# Mutating a nanobody against a Rieske-like domain from Ferrimonas balearica

The starting design was a 113-residue nanobody (VHH) modelled against a Rieske-like [2Fe-2S] domain-containing protein from Ferrimonas balearica. All structures and outcomes here were computed rather than measured.

Target sequence: MPWIPLPPADLPSLPNHLQLSQTFPDLLLYQDPYSHRLYAMHNRNPLNLAEALMDGVVVHLGEHPVLAIADAHFALATGDCLELPAMALPVVPTRRWQQQMEIYLPSH

Starting nanobody: DVQLQASGGGSVQAGGSLRLSCVASQNLSNFPSTGWYRQVPGSQRERVALIYGDLIGYAGSVEGRFTISRDNAKNSIYLQMNNLKPEDSAVYYCRAAEYDEYWGQGTQVTVSS

Modelled complex:
Amino acid sequence: MPWIPLPPADLPSLPNHLQLSQTFPDLLLYQDPYSHRLYAMHNRNPLNLAEALMDGVVVHLGEHPVLAIADAHFALATGDCLELPAMALPVVPTRRWQQQMEIYLPSH
Amino acid sequence: DVQLQASGGGSVQAGGSLRLSCVASQNLSNFPSTGWYRQVPGSQRERVALIYGDLIGYAGSVEGRFTISRDNAKNSIYLQMNNLKPEDSAVYYCRAAEYDEYWGQGTQVTVSS
Repeated sequence: MPWIPLPPADLPSLPNHLQLSQTFPDLLLYQDPYSHRLYAMHNRNPLNLAEALMDGVVVHLGEHPVLAIADAHFALATGDCLELPAMALPVVPTRRWQQQMEIYLPSH
Repeated sequence: DVQLQASGGGSVQAGGSLRLSCVASQNLSNFPSTGWYRQVPGSQRERVALIYGDLIGYAGSVEGRFTISRDNAKNSIYLQMNNLKPEDSAVYYCRAAEYDEYWGQGTQVTVSS
């Protein structure tokens, strides 16, 4: 089953930054302090730069969070890069199921 | 689940204009990302324009010539294409996305010299 419960200890608390999951290697997490929606992605910088995704700052454009890094802006909902159409964050779907946060990680 | 219906394609001479429309079967305000992509046979689909929240982005090859817009009251996304060039010839697809992405069926744009 590809939907996996996220342990409560892994829930991120930083309001403007991604946090590395303690349980799942290479998983970055952000919980929107306004909507409480959980966002997840693999820790792979699509810009092929040495700069880590964790160095980026999450900002809100209206109700929608974006990751600002290296003069690029990535939509957290879809991974789309606003400046470079060929680039995208490797987003991981999330859901709330029976009051538990879950992430979609295929059996790999 | 949303259905997208793209229209407005056609044949024009270089320098002409076309306006593409994409009508969604449900409320577009549920989709933070909407955009237009294009594809020529044998190539990968490329993004032409994107709306995400209040931000709009264009491919460099169309910036200044194309304008994307969204009308939530009509559940529609538009692409105004001015000063068309032969290299703009492609099938144009609209996209709406949140986690899952949904695509229109495409509309052909053909620009002759």

Residues are numbered sequentially along each chain, not by an antibody scheme, and every mutation was in the nanobody.

In CDR1, P32 lay against target H64 and A77, while S33 touched target T78 and hydrogen-bonded to D80. In CDR2, Y52 sat among target H64, V66, A75 and A77 and hydrogen-bonded to the P65 backbone; L50 met target L82, and L55 met both L61 and L82. Framework R47 hydrogen-bonded to the backbone of target C81 and L82. In CDR3, R95 and E98 formed salt bridges with target D80 and R37 respectively, and Y99 hydrogen-bonded to target R37 and T94.

## Round 1: N30I + Y52F + G53V

Modelling placed N30I + Y52F + G53V above the starting design. In CDR2, F52 lost the tyrosine's backbone hydrogen bond and settled against target L61, V66, A75 and L82. V53 rested on target L61 and H64, where glycine had only grazed H64. Position 30 had no stable contact either way. Fuller coverage of this largely nonpolar patch plausibly helped, though no mutation was isolated. This variant became the parent sequence.

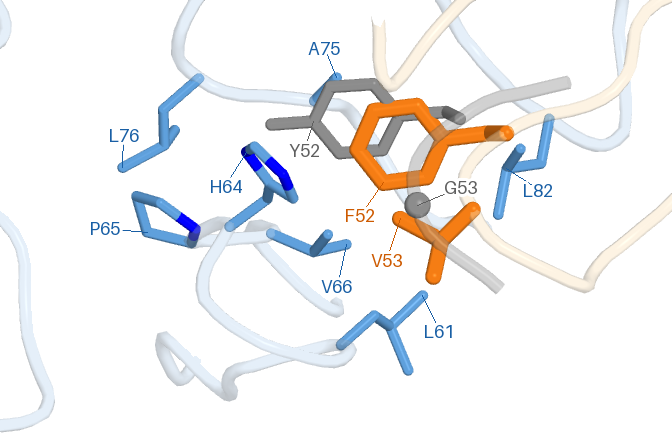
Y52F and G53V near target L61, H64, V66, A75 and L82, with old side chains gray, new ones orange and target residues blue. These views use one predicted model apiece and draw its polar contacts as dashes; the description keeps to bonds found in a majority of the models.

## Round 2: P32Y + F52V + Y99N

Introducing P32Y + F52V + Y99N gave much looser predicted binding, with no reliable pose. In the parent sequence, P32 had touched target H64, F52 had covered the nonpolar patch, and Y99 had lain on target R37, Y39 and A77. Valine may have been too short to replace the ring, or tyrosine too bulky to replace proline. The set was dropped.

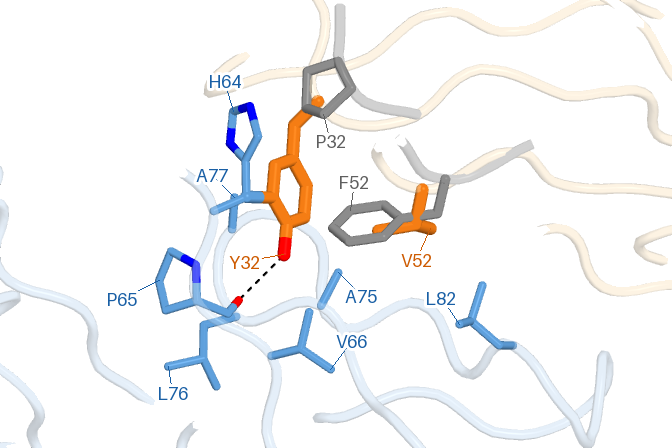
F52V and P32Y with target H64, V66, A75, A77 and L82.

## Round 3: L50D + Y99L

Against the parent sequence, L50D + Y99L was predicted to be far weaker. The model found no convincing placement. Aspartate put a charge where L50 had met target L82, probably a costly pairing, while leucine removed the CDR3 ring beside target R37 and Y39. Neither mutation was kept.

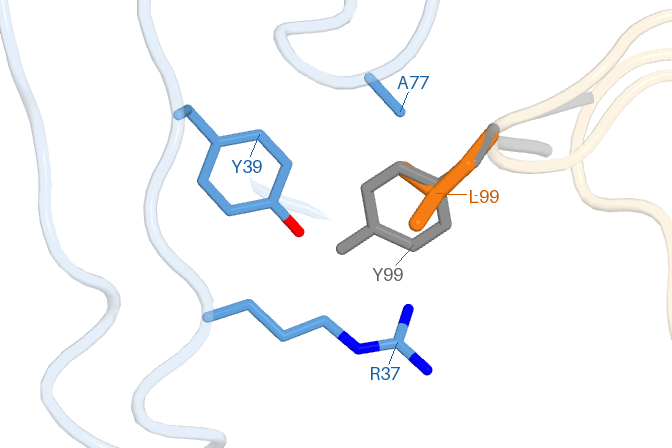
Y99L laid onto the parent's pose, with target R37, Y39 and A77.

## Round 4: L50P + A59P + E98I

The complex with L50P + A59P + E98I was predicted to be far looser than the parent's, and its pose was unresolved. L50 had rested on target L82, whereas in this parent model A59 only brushed target P85, and E98 brushed H64, A77 and T78. Prolines restrict the backbone and remove its amide hydrogen, so they may have distorted CDR2. All were discarded.

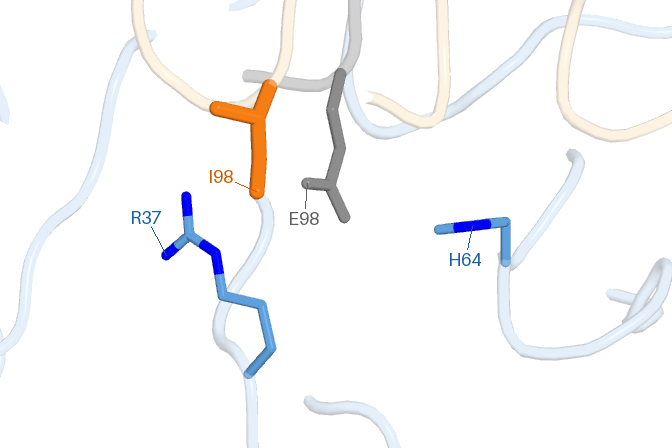
E98I with target R37 and H64.

## Round 5: F52Y + D100I

Judged against the parent sequence, the F52Y + D100I variant's predicted hold was neither firmer nor looser. Y52 kept the phenylalanine's contacts and added target H64, while position 100 made no lasting contact. Either ring seemed acceptable, which suggests that the gain in round 1 owed more to G53V or N30I than to Y52F. The parent sequence stayed.

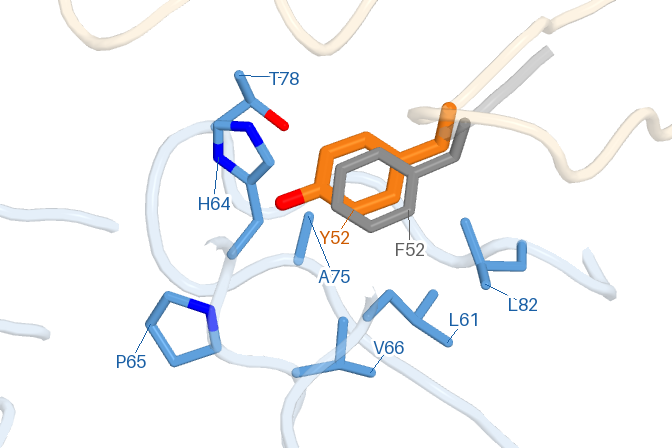
F52Y with target L61, H64, V66, A75 and L82.

## Round 6: Y99N

Modelling placed Y99N level with the parent sequence. The ring's packing on target R37, Y39 and A77 gave way to a hydrogen bond with R37, which may have compensated. Because Y99N was harmless alone, the loss in round 2 pointed toward P32Y, F52V or both. Y99 was retained.

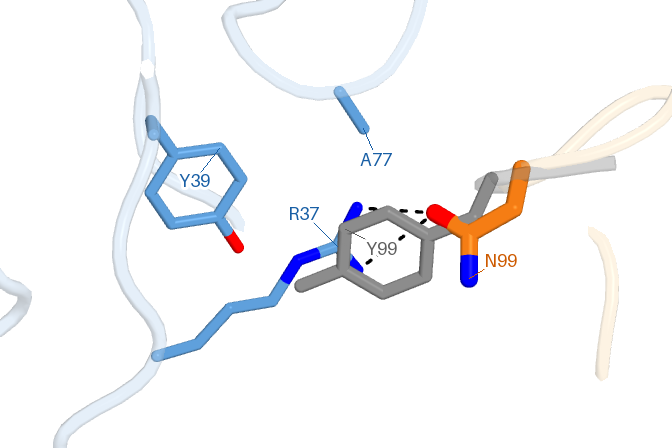
Y99N with target R37, Y39 and A77.

## Round 7: S33A

Introducing S33A gave tighter predicted binding. This CDR1 serine had hydrogen-bonded to target D80, whereas alanine only skimmed T78 and D80, so the contacts did not explain the gain. Possibly the bond had not repaid the cost of stripping water from the hydroxyl, especially with nanobody R95 available to partner D80. S33A joined the parent sequence.

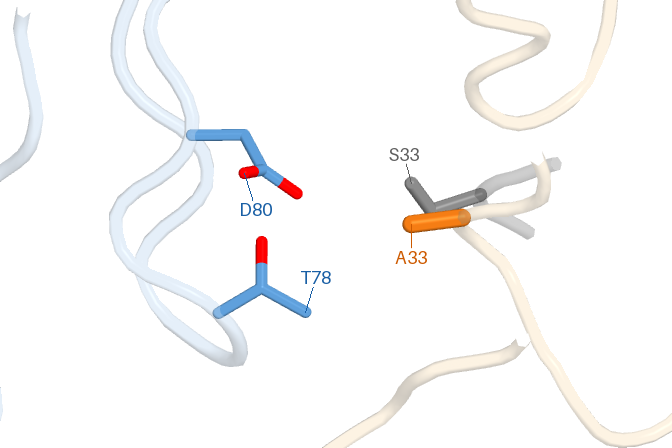
S33A with target T78 and D80.

## Round 8: A33L + D54G + E98S

A33L + D54G + E98S came out about equivalent to the parent sequence in the prediction. L33 made fuller contact with target T78 and D80, G54 lost a faint touch on target L61, and S98 gave up the salt bridge that E98 made with target R37 in this parent. Either these changes mattered little or the extra packing offset the lost bridge. None was carried forward.

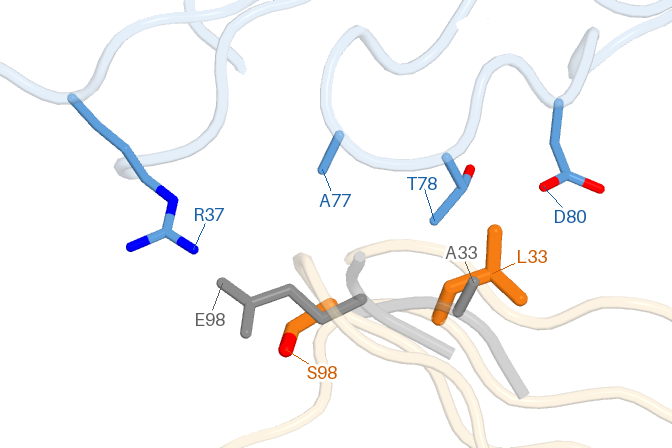
E98S and A33L with target R37, A77, T78 and D80.

## Round 9: A97G

The complex with A97G was predicted to be looser than the parent's. Both residues only grazed target T78, and nanobody E98 and Y99 even gained contacts with target A77 and P93 respectively. The contacts therefore offered no explanation, though glycine may have made CDR3 more flexible and costlier to order. A97 stayed.

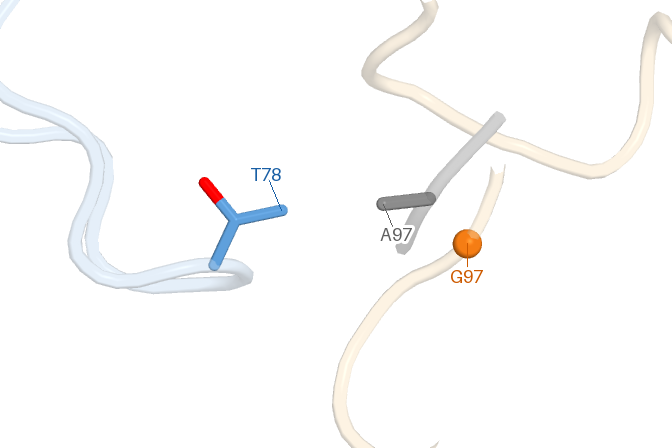
A97G beside target T78.

## Round 10: P32R + F52L

The P32R + F52L variant's predicted hold was far looser than the parent's, and no dependable pose emerged. As in round 2, a large residue replaced the proline against target H64 while an aliphatic one replaced the ring spanning target L61, H64, V66, A75 and L82. Either could have been responsible, and both were dropped.

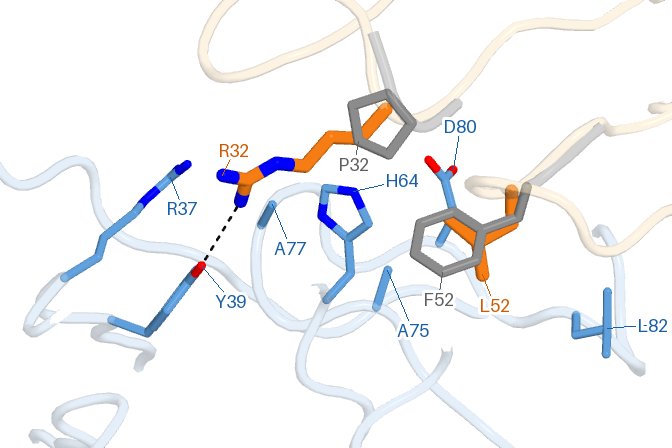
F52L and P32R with nearby target residues, including H64, A75, A77 and L82.

## Round 11: T34V + G57F

Modelling placed T34V + G57F above the parent sequence. In CDR2, F57 reached target L82 and E83, where glycine had made no stable contact; position 34 in CDR1 stayed off the target. Elsewhere, nanobody Y99 gained target A77 and L55 lost target L61. The new ring on the L82 loop was the likelier contributor, although an internal effect of V34 remained possible. Both were carried forward.

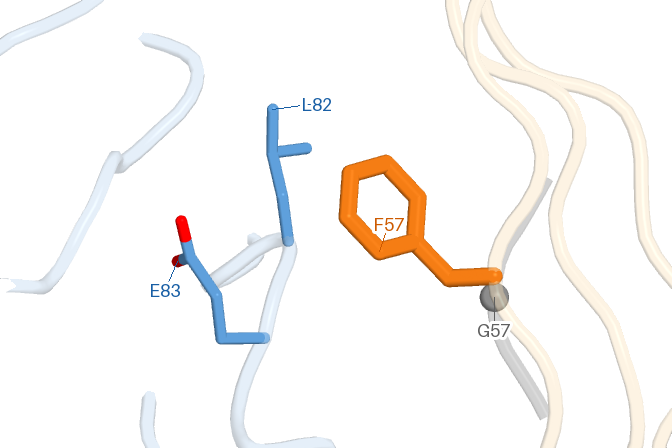
G57F with target L82 and E83.

## Round 12: I56P + F57Y

Introducing I56P + F57Y tightened predicted binding. Y57 stayed on target L82 but lost E83, and neither residue at 56 held a target contact, so the contacts did not account for the result. Proline may have steadied CDR2, or the hydroxyl may have suited a partly exposed ring. This variant became the parent sequence.

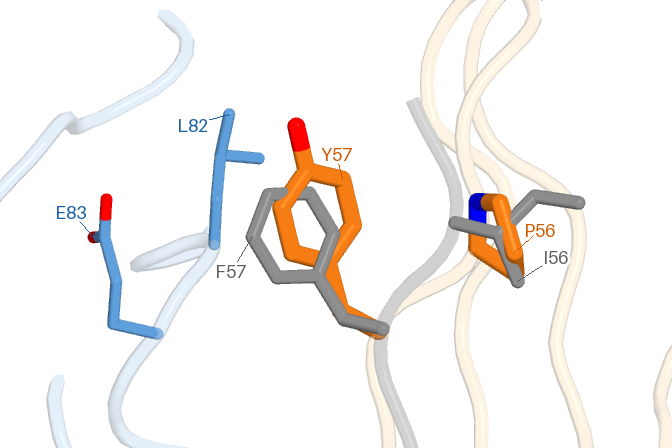
F57Y and I56P with target L82 and E83.

## Round 13: R95Y + E98R + Y99F

Compared with the parent sequence, R95Y + E98R + Y99F was predicted to be much weaker, with no trustworthy pose. The set removed the charge pairs with target D80 and R37 and put a positive charge near R37. It also deleted the hydroxyl of Y99, which in this parent hydrogen-bonded to target T94 and the L38 backbone. Lost charge complementarity was a plausible cause. The set was rejected.

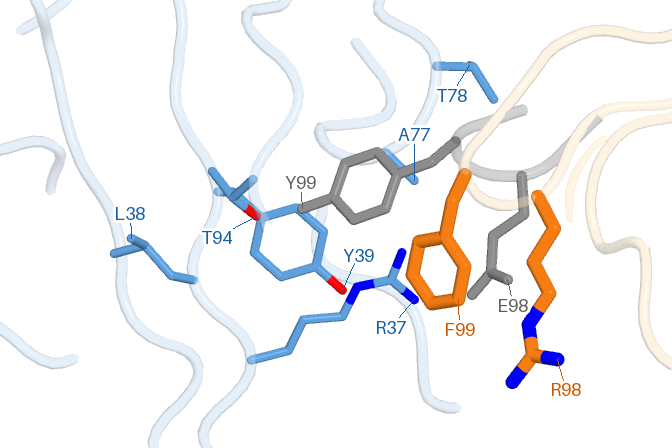
Y99F and E98R laid onto the parent's pose, with target R37, L38, Y39 and T94.

## Round 14: F52N + V53D

The complex with F52N + V53D was predicted to be much looser than the parent's and could not be placed with confidence. F52 and V53 had together covered target L61 and H64, with the ring extending to V66, A75 and L82. An amide and a carboxylate were probably poor matches for so nonpolar a surface. Neither was kept.

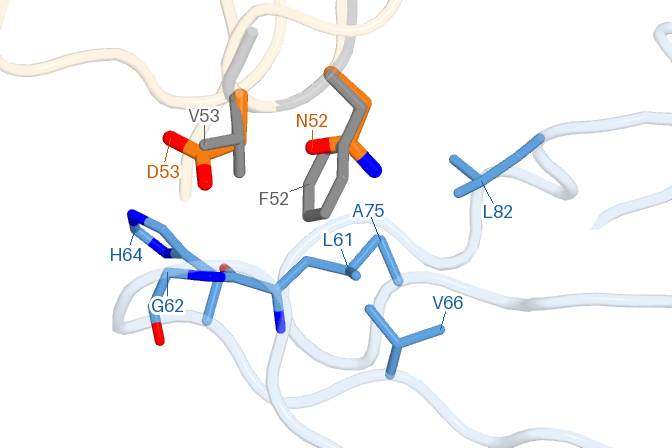
F52N and V53D laid onto the parent's pose, with target L61, H64, V66, A75 and L82.

## Round 15: Y57Q + R95Y

The predicted hold of Y57Q + R95Y was far looser than the parent's, again without a reliable pose. The pair removed the ring on target L82 and the salt bridge to target D80. Earlier designs had docked with only glycine at 57, so suspicion fell mainly on R95Y, shared with round 13 but never tested alone. The parent sequence was unchanged.

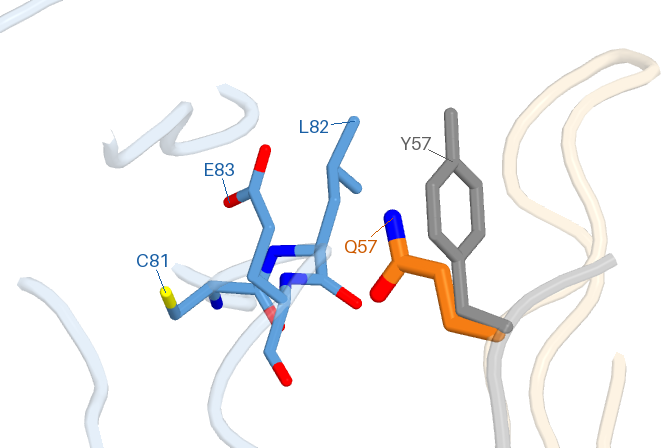
Y57Q laid onto the parent's pose, with target C81, L82 and E83.

## Round 16: Y99N

Modelling placed Y99N level with this later parent sequence too. Asparagine hydrogen-bonded to target R37, replacing the tyrosine's packing on R37, Y39 and A77 and its hydrogen bonds to L38 and T94. The tyrosine's many contacts evidently overstated its importance. Y99 nevertheless stayed.

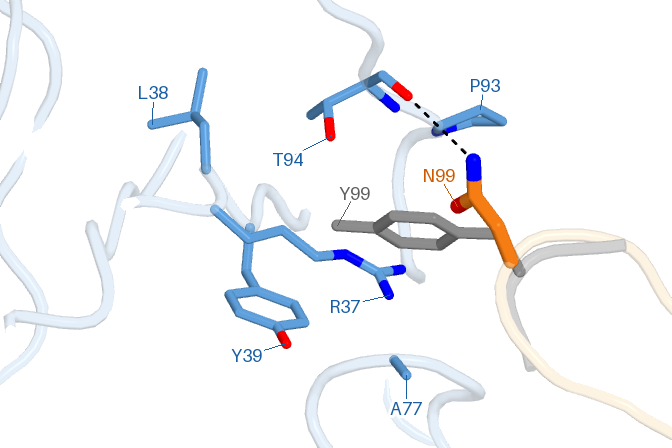
Y99N with target R37, L38, Y39, A77 and T94.

## Round 17: F52W + V53M + A59E

Introducing F52W + V53M + A59E loosened predicted binding greatly. W52 kept target H64, A75 and L82 but lost L61 and V66, while M53 kept H64 but also lost L61. E59 made fuller contact with target P85 than alanine had, and nanobody L50 came off target L82. The larger side chains may have kept CDR2 from seating closely. The set was discarded.

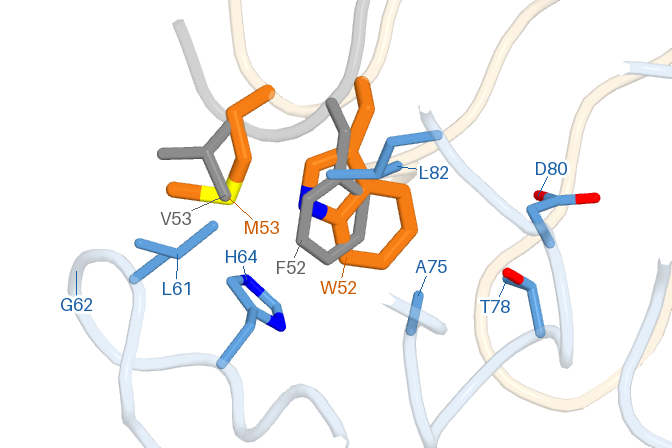
F52W and V53M with target L61, H64, A75 and L82.

## Round 18: L50V + Y99G

Against the parent sequence, L50V + Y99G was predicted to be far weaker. The shorter V50 no longer reached target L82. G99 only brushed target R37, A77 and T78, offering neither the tyrosine's ring nor the asparagine's hydrogen bond. Both losses could have contributed, and neither mutation was kept.

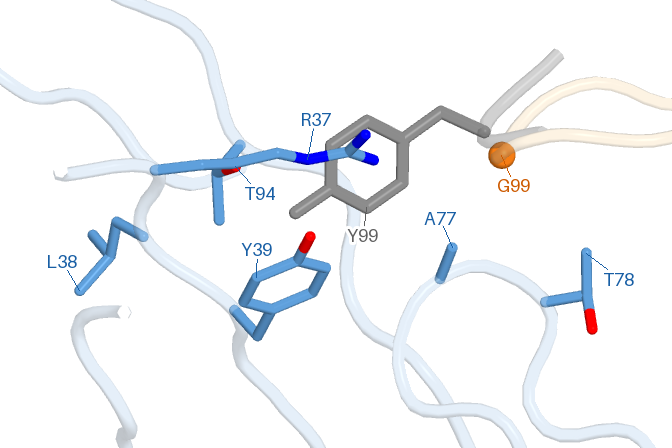
Y99G with target R37, Y39, A77, T78 and T94.

## The resulting design

The best design came from round 12 and carried N30I + S33A + T34V + Y52F + G53V + I56P + G57Y. It was predicted to bind far better than the starting design, with a confidently modelled interface.

Final nanobody: DVQLQASGGGSVQAGGSLRLSCVASQNLSIFPAVGWYRQVPGSQRERVALIFVDLPYYAGSVEGRFTISRDNAKNSIYLQMNNLKPEDSAVYYCRAAEYDEYWGQGTQVTVSS

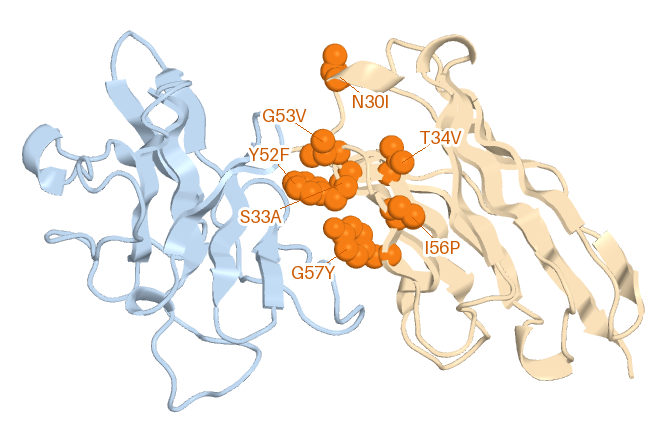
The whole final complex, with the target pale blue, the nanobody pale orange and side chains that differ from the start shown as orange spheres.

## What this target wants from a binder

The predictions favored close, nonpolar coverage of target L61, H64, V66 and A75, on the strands, and of L82 in the adjoining loop. In the nanobody this meant phenylalanine or tyrosine at 52, valine at 53, leucine at 50 and an aromatic ring at 57, with proline at 32 against target H64.

Around that patch, the models favored keeping nanobody R95 paired with target D80. Nanobody R47 also held the target's C81 and L82 backbone, but was never varied. Target R37 was more permissive: tyrosine or asparagine served at nanobody position 99, and the E98 salt bridge could be lost in one combination without a net cost. Alanine was preferred to serine at 33 and to glycine at 97.

The predictions argued against polar or charged residues at 50, 52 and 53, a shorter side chain or proline at 50, aliphatic residues or tryptophan at 52, bulky replacements for P32, and giving up R95. These warnings all came from combined mutations, so they apply more firmly to the combinations than to any single position.